The target is the bacterial large ribosomal subunit protein uL29.

Target sequence: MKKSQRKEIKEKTFEELQADGRNLRQELLHLRLQQASAQLEKSARLNTLRRDIARIETRLSQIRISKAAAPAQTAG

Starting nanobody, numbered sequentially rather than by an antibody scheme: QVQLVESGGGSVQAGGSLRLSCAASGQFSLIRVFGWFRQAPGKEREGVAALKRSDGSAYYADSVKGRFTVSLDNAKNTVYLQMNSLKPEDTALYYCAARWSNLFGALDSERYSYWGQGTQVTVSA

Every structure and binding outcome described here is predicted by computation, and none has been measured.

The first trial makes R32A+L103P+Y112F+Y114I in the nanobody. Arg32, in CDR1, hydrogen-bonds to the target's Asn23. In CDR3, Leu103 lies against target Lys12 and Ile56, Tyr112 grazes Arg45, and Tyr114 rests on Glu27, Leu31 and His30, hydrogen-bonding to the last. Predicted affinity falls, and the variant cannot be placed reliably. Proline may distort the loop and isoleucine cannot replace the tyrosine's hydrogen bond, but the effects are not separable.

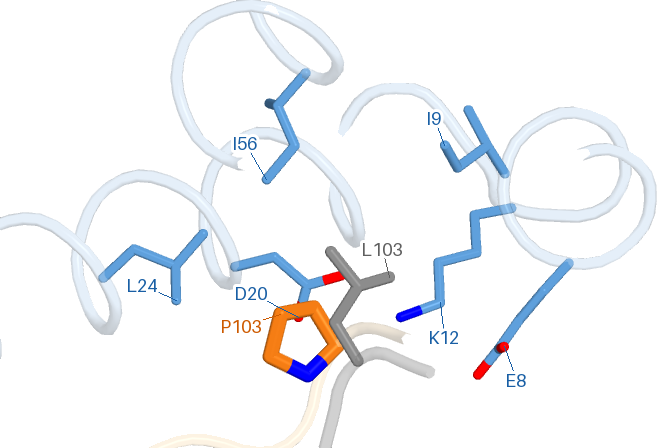
L103P near target Lys12, Leu24 and Ile56, with the old side chain gray, the new one orange and target residues blue. Dashes in these pictures mark polar contacts in a single prediction; some don't hold up in repeat predictions, and the text doesn't count them.

Trial 2 applies R99K+F104K to the starting design. Arg99 only brushes the target's Glu27, whereas Phe104 sits against target Met1, Gln5, Ile9 and Asp52 and makes a backbone hydrogen bond to Glu8. The pair is predicted to be harmful, leaving no dependable binding mode. Despite the nearby acids, lysine is probably a poor substitute for a broad, nonpolar ring.

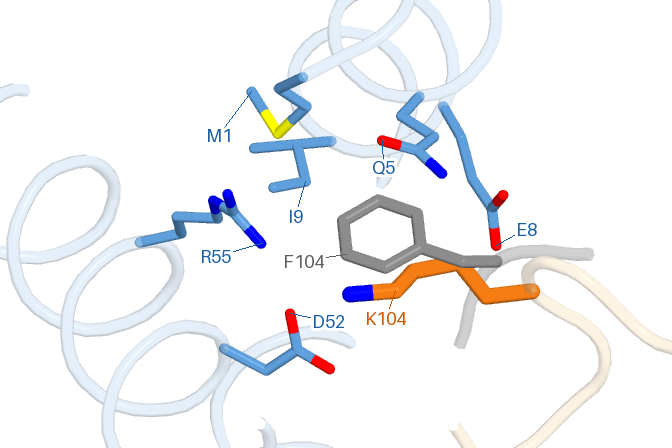
F104K laid onto the earlier design's pose, beside target Gln5, Glu8, Ile9 and Asp52.

Trial 3 is R32K+R53K. Arg32 has its hydrogen bond to the target's Asn23, and Arg53, in CDR2, has no consistent partner. The change is predicted to be harmless but brings no gain, so the starting design remains the running best. Lys32 hardly reaches Asn23 and Lys53 stays clear of the target, suggesting that this hydrogen bond is dispensable.

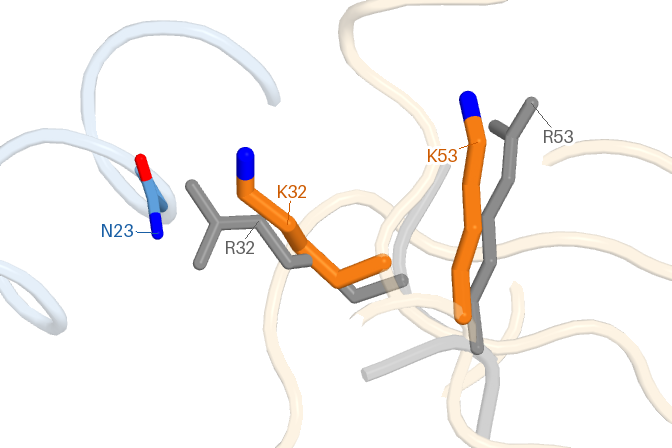
R32K+R53K, shown with target Asn23.

Trial 4 combines Q27H+R32K+W100F+E110G. The binder's Gln27 skims target His30, Arg32 bonds to Asn23, and Glu110 lightly touches Arg45 and Thr48. Trp100 covers target Gln26, Glu27 and His30, with a backbone hydrogen bond to Glu27. The set is expected to enhance affinity and becomes the running best.

The binder's His27 now rests on target His30 and hydrogen-bonds to it, Gly110 makes a backbone hydrogen bond to Arg45, and Phe100 preserves the tryptophan's contacts, while Lys32 again lets go of Asn23. Elsewhere, the binder's Gln1 meets target Gln34, Arg111 comes near the like-charged Arg45, and Tyr114 trades its bond to His30 for one to the Glu27 backbone. The new bonds plausibly help, though no single mutation can take the credit.

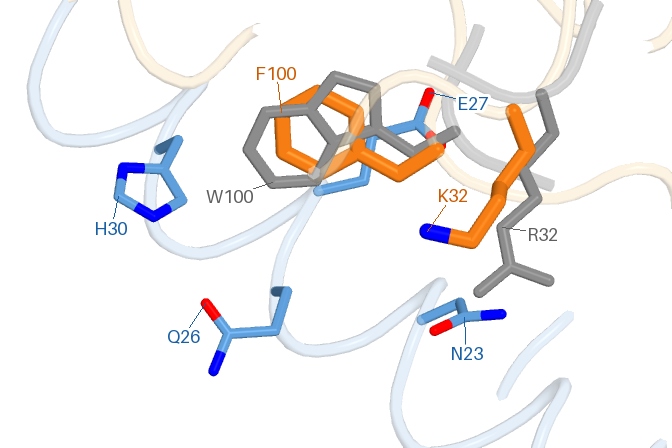
W100F and R32K with target Asn23, Gln26, Glu27 and His30.

Trial 5 adds H27N+N102Y+Y112S+S113N to this new running best. His27 engages target His30, and Asn102 and Tyr112 make only glancing contacts. Ser113 hydrogen-bonds to target Glu27 and Arg45 while nestling against Leu31. Predicted affinity falls sharply, and the model settles on no clear complex. Asparagine may be too large for the serine's niche, and losing the histidine ring could add to the cost.

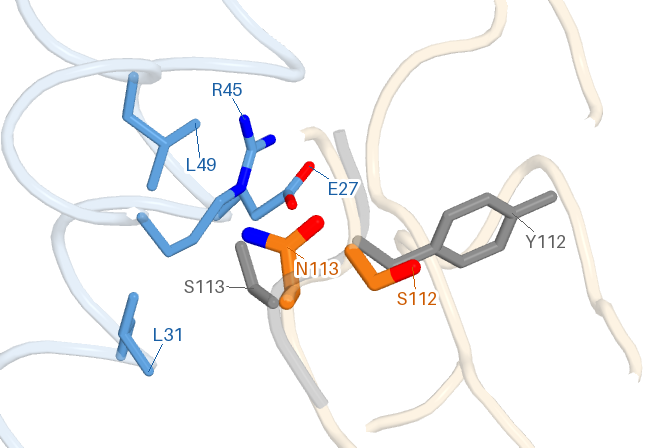
S113N and Y112S laid onto the earlier pose, near target Glu27, Leu31 and Arg45.

In trial 6, S101R+D108N, the binder gives up a serine lying against target Leu24 and an aspartate that just reaches Gln5. The calculation strongly disfavors the pair and finds no trustworthy pose. A long, charged arginine probably fits badly where a small residue approaches the target's helix so closely.

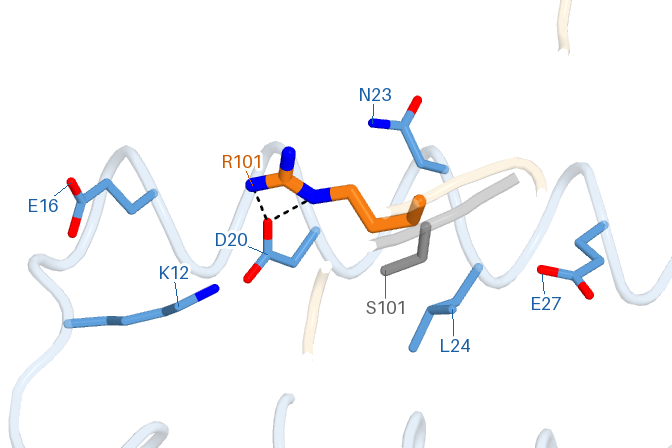
S101R among target Asp20, Asn23, Leu24 and Glu27.

Trial 7 makes L30Y+G110M. The binder's Leu30 grazes target Gln26 and His30, and Gly110 bonds through its backbone to Arg45. These mutations are expected to reduce affinity. Yet Tyr30 gains firmer contact with Gln26 and Met110 keeps the backbone bond, so the contacts do not explain the loss.

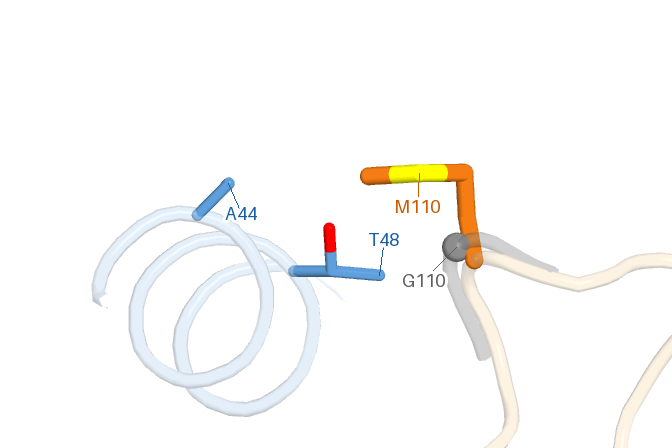
G110M beside target Ala44 and Thr48.

Trial 8, F104R+Y114M, replaces aromatic residues at both ends of the CDR3 footprint. Phe104 lies on target Gln5, Ile9 and Asp52, while Tyr114 spans Glu27, Leu31 and Gln34 and hydrogen-bonds to the target backbone. Predicted affinity drops steeply, with no reliable docking. Both replacements are flexible and lack a ring, and methionine also lacks the hydroxyl, so either site could be responsible.

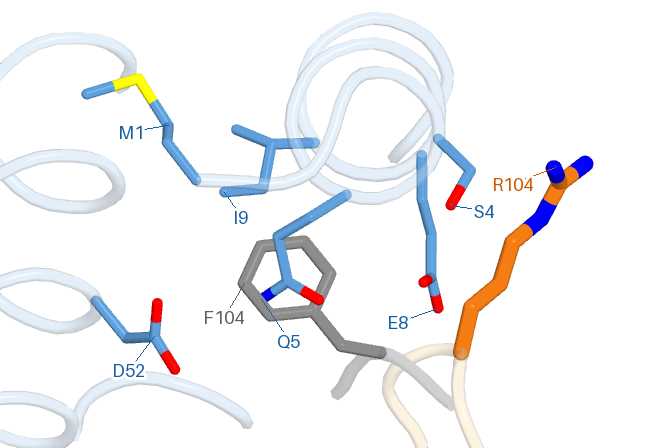
F104R with target Gln5, Glu8, Ile9 and Asp52.

Trial 9 is F100Y+S101D+L103I+Y114R. Phe100 covers target Gln26, Glu27 and His30, Ser101 meets Leu24, Leu103 meets Lys12 and Ile56, and Tyr114 lies along Glu27 and Leu31. The combination is predicted to be very harmful, and its placement is uncertain. One plausible problem is that Asp101 brings negative charge to a helix already carrying Asp20 and Glu27.

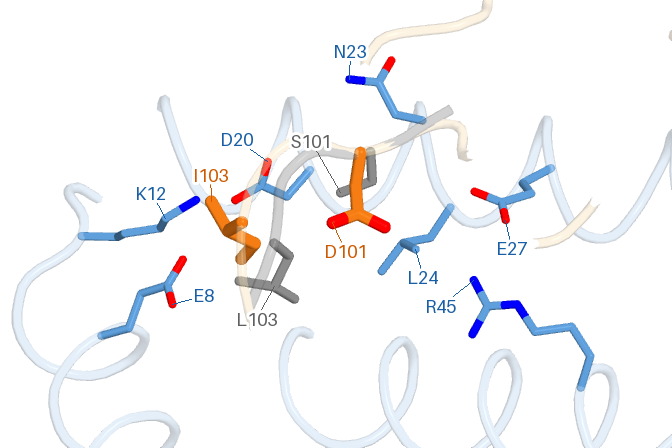
L103I and S101D laid onto the earlier pose, near target Lys12, Asp20, Leu24 and Glu27.

Trial 10 introduces F100K+S101R+F104Y+Y114W. It alters the binder's rings over target His30, Ile9 and Leu31, along with the serine against Leu24. It is expected to reduce affinity greatly, and no convincing complex emerges. Arginine at 101 has now appeared twice with this result, although the lost ring at 100 or the bulkier ring at 114 might matter as much.

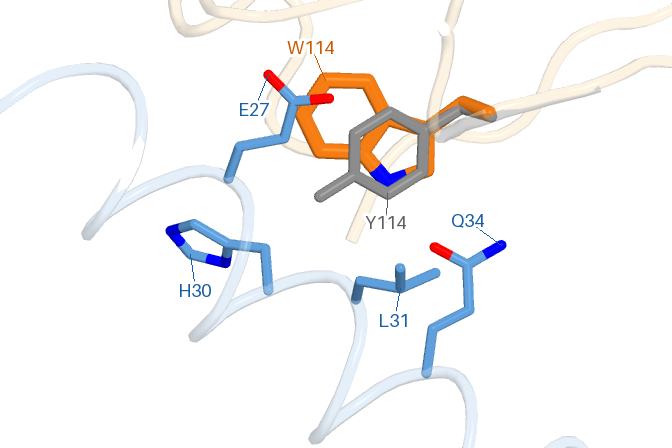
Y114W laid onto the earlier pose, with target Glu27, His30, Leu31 and Gln34.

Trial 11 makes R99I+F100Y+Y112F+Y114P. Arg99 and Tyr112 sit at the fringe of the interface, while Phe100 and Tyr114 both lean on the target helix around Glu27. The calculation heavily disfavors the variant and cannot dock it with confidence. Proline is the natural suspect, since it removes the tyrosine's ring and constrains the backbone.

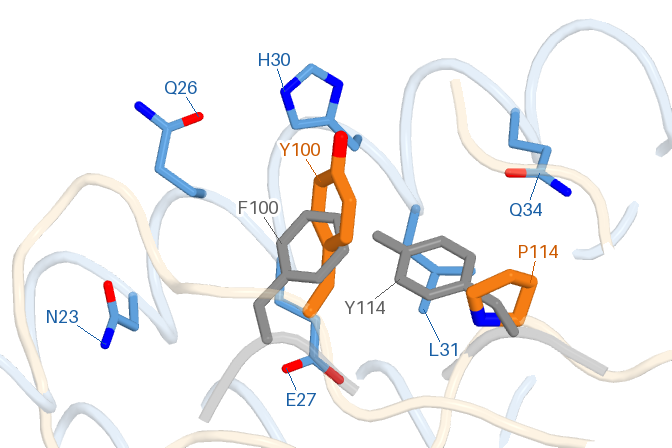
Y114P and F100Y laid onto the earlier pose, along target Gln26, Glu27, His30 and Leu31.

Trial 12, S101Y+S113D, changes the binder's serine against target Leu24 and the serine that bridges Glu27 and Arg45. Predicted affinity falls a long way, and the binding mode becomes unclear. Tyrosine may crowd the helix, and aspartate, though it could pair with Arg45, would probably be repelled by Glu27.

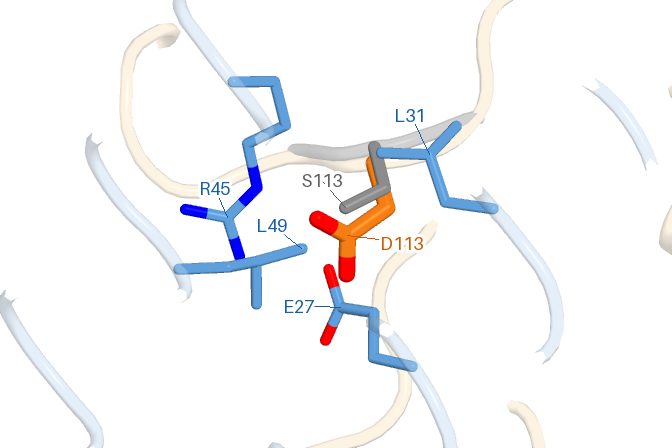
S113D laid onto the earlier pose, near target Glu27, Leu31 and Arg45.

Trial 13 is G105N+R111Q. Gly105 has no regular partner. Arg111 forms a salt bridge with target Asp52, touches Thr48 and makes a backbone hydrogen bond to Arg45, but also lies near the positive charges of Arg45 and Arg55. The pair is predicted to be helpful and is carried forward as the running best.

Gln111 keeps only the backbone bond, Asn105 stays off the target, and the binder's Phe104 loses touch with Asp52. Relief of repulsion may outweigh the lost salt bridge, though Asn105 could also act through the loop's shape.

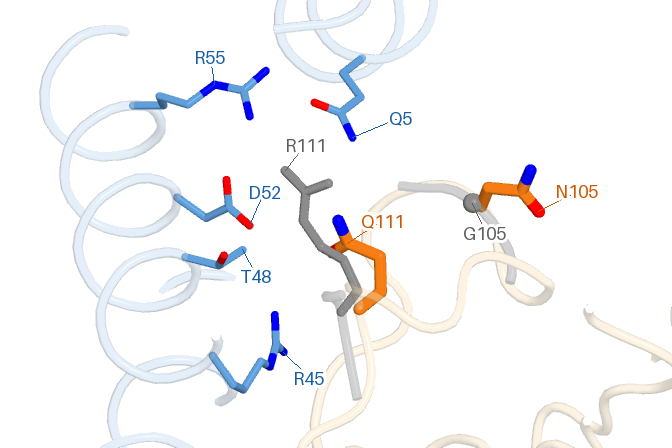
R111Q and G105N with target Arg45, Thr48, Asp52 and Arg55.

Trial 14 applies L103Y+Y114H to that design. Leu103 contacts target Glu8, Lys12 and Ile56, and Tyr114 still lies across Glu27, Leu31 and Gln34. The mutations are expected to reduce affinity severely, and the pose is no longer well defined. Tyrosine may overfill the leucine's site, while histidine may be too short to reproduce the hydrogen bonds at 114.

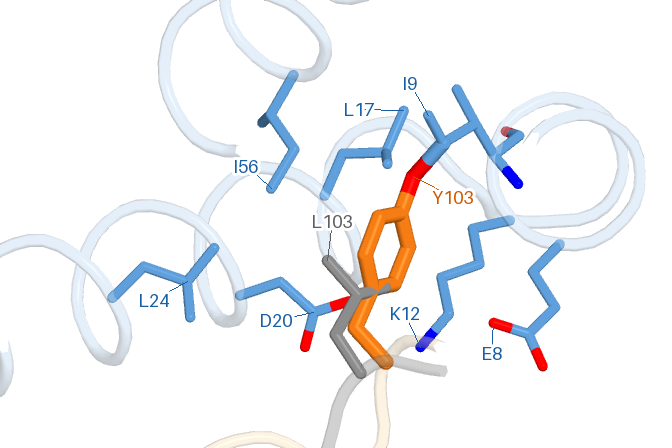
L103Y among target Glu8, Lys12, Leu24 and Ile56.

Trial 15 makes R99K+A106L, where Arg99 skims the target's Glu27 and Ala106 makes no lasting contact. Predicted affinity rises, and this becomes the running best. Lys99 remains marginal and Leu106 stays away from the target, but the binder's Leu103 gains contact with Leu24 and Phe104 regains Asp52. The benefit therefore looks indirect, perhaps a better-seated CDR3. It also points to F104K as the likelier problem in trial 2.

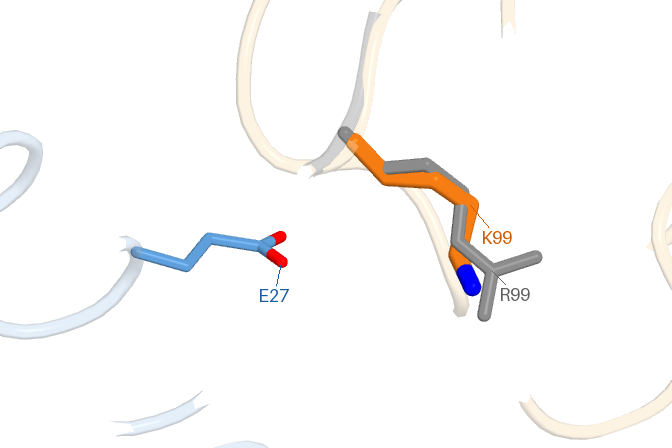
R99K beside target Glu27.

Trial 16 adds L30Y+L103Q. The binder's Leu30 brushes target Gln26 and His30, and Leu103 now rests against Lys12, Asp20 and Leu24. The pair is predicted to be highly harmful, with no credible placement. A polar amide probably suits Leu24 less well than leucine does, but L30Y was also part of the loss in trial 7.

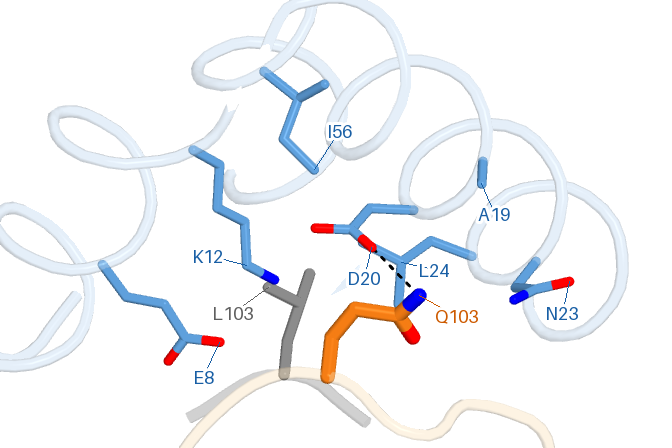
L103Q near target Lys12, Asp20, Leu24 and Ile56.

Trial 17, L103Y+F104Y, changes the neighboring binder residues that lie against target Lys12, Asp20 and Leu24, and against Gln5, Ile9 and Asp52, respectively. It is strongly disfavored by the calculation.

Tyr103 hydrogen-bonds to target Gln5 and spreads over Ile9, Asp20, Leu24, Asp52 and Ile56. Tyr104 keeps Gln5 and the backbone bond to Glu8 but loses Ile9 and Asp52, and the binder's Tyr114 no longer lies snugly against Leu31. The larger residue at 103 seems to take over its neighbor's site and shift the loop, so broader contact at one position need not mean a better fit.

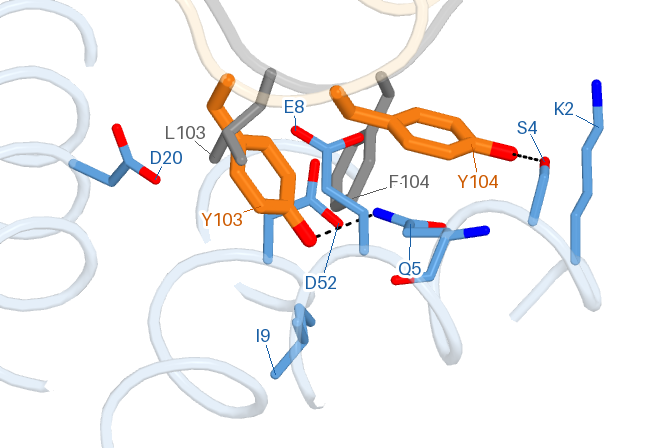
L103Y+F104Y with target Gln5, Glu8, Ile9, Asp20 and Asp52.

Trial 18 is K32R+F100W+Y112T+Y114H. Lys32 and Tyr112 graze target Asn23 and Arg45, respectively, while Phe100 and Tyr114 hold the helix around Glu27. Predicted affinity falls markedly, and the complex cannot be modelled reliably. Arg32 and Trp100 were both accommodated in the starting design, so suspicion falls more on Y112T and Y114H.

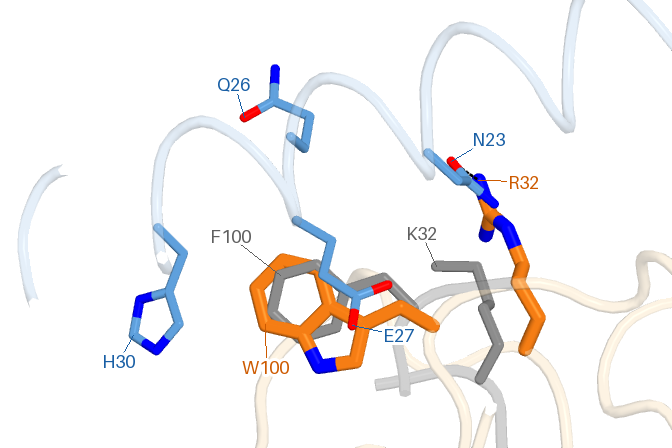
F100W and K32R with target Asn23, Gln26, Glu27 and His30.

The best design overall comes from trial 15 and carries Q27H+R32K+R99K+W100F+G105N+A106L+E110G+R111Q. Its interface is confidently modelled, and it is predicted to bind far better than the starting nanobody.

Final sequence: QVQLVESGGGSVQAGGSLRLSCAASGHFSLIKVFGWFRQAPGKEREGVAALKRSDGSAYYADSVKGRFTVSLDNAKNTVYLQMNSLKPEDTALYYCAAKFSNLFNLLDSGQYSYWGQGTQVTVSA

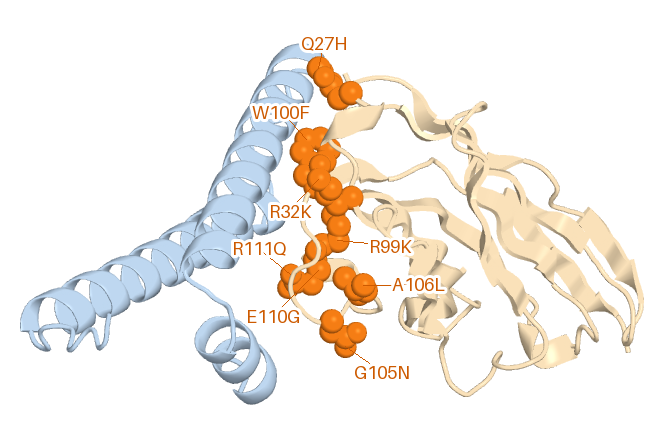
The final complex, with the target pale blue, the binder pale orange and side chains that differ from the start as orange spheres.

The predictions favor a binder that lays CDR3 closely against the target's helices. They favor an aromatic ring at 100 over target Gln26, Glu27 and His30, leucine at 103 against Lys12, Asp20 and Leu24, and phenylalanine at 104 against Gln5, Ile9 and Asp52. At 114 they favor tyrosine, which both covers target Leu31 and hydrogen-bonds to the helix backbone. Small serines suit 101, against target Leu24, and 113, between Glu27 and Arg45. Glycine at 110 and neutral glutamine at 111 meet target Arg45 through their backbones. Around the edge, the binder's His27 rests on target His30, its Gln1 and Val2 reach Gln34, and its Asp108 forms a salt bridge with Lys2.

The changes to avoid are bulk or charge at 101 and 113, charged replacements for the aromatic rings, proline or larger or polar residues at 103, and substitution of Tyr114. Positive charge at 111, near the target's arginines, also appears unhelpful. Because the mutations were always tested in groups, these preferences are inferences. The predicted gains came with the central contacts preserved and the residues around them adjusted.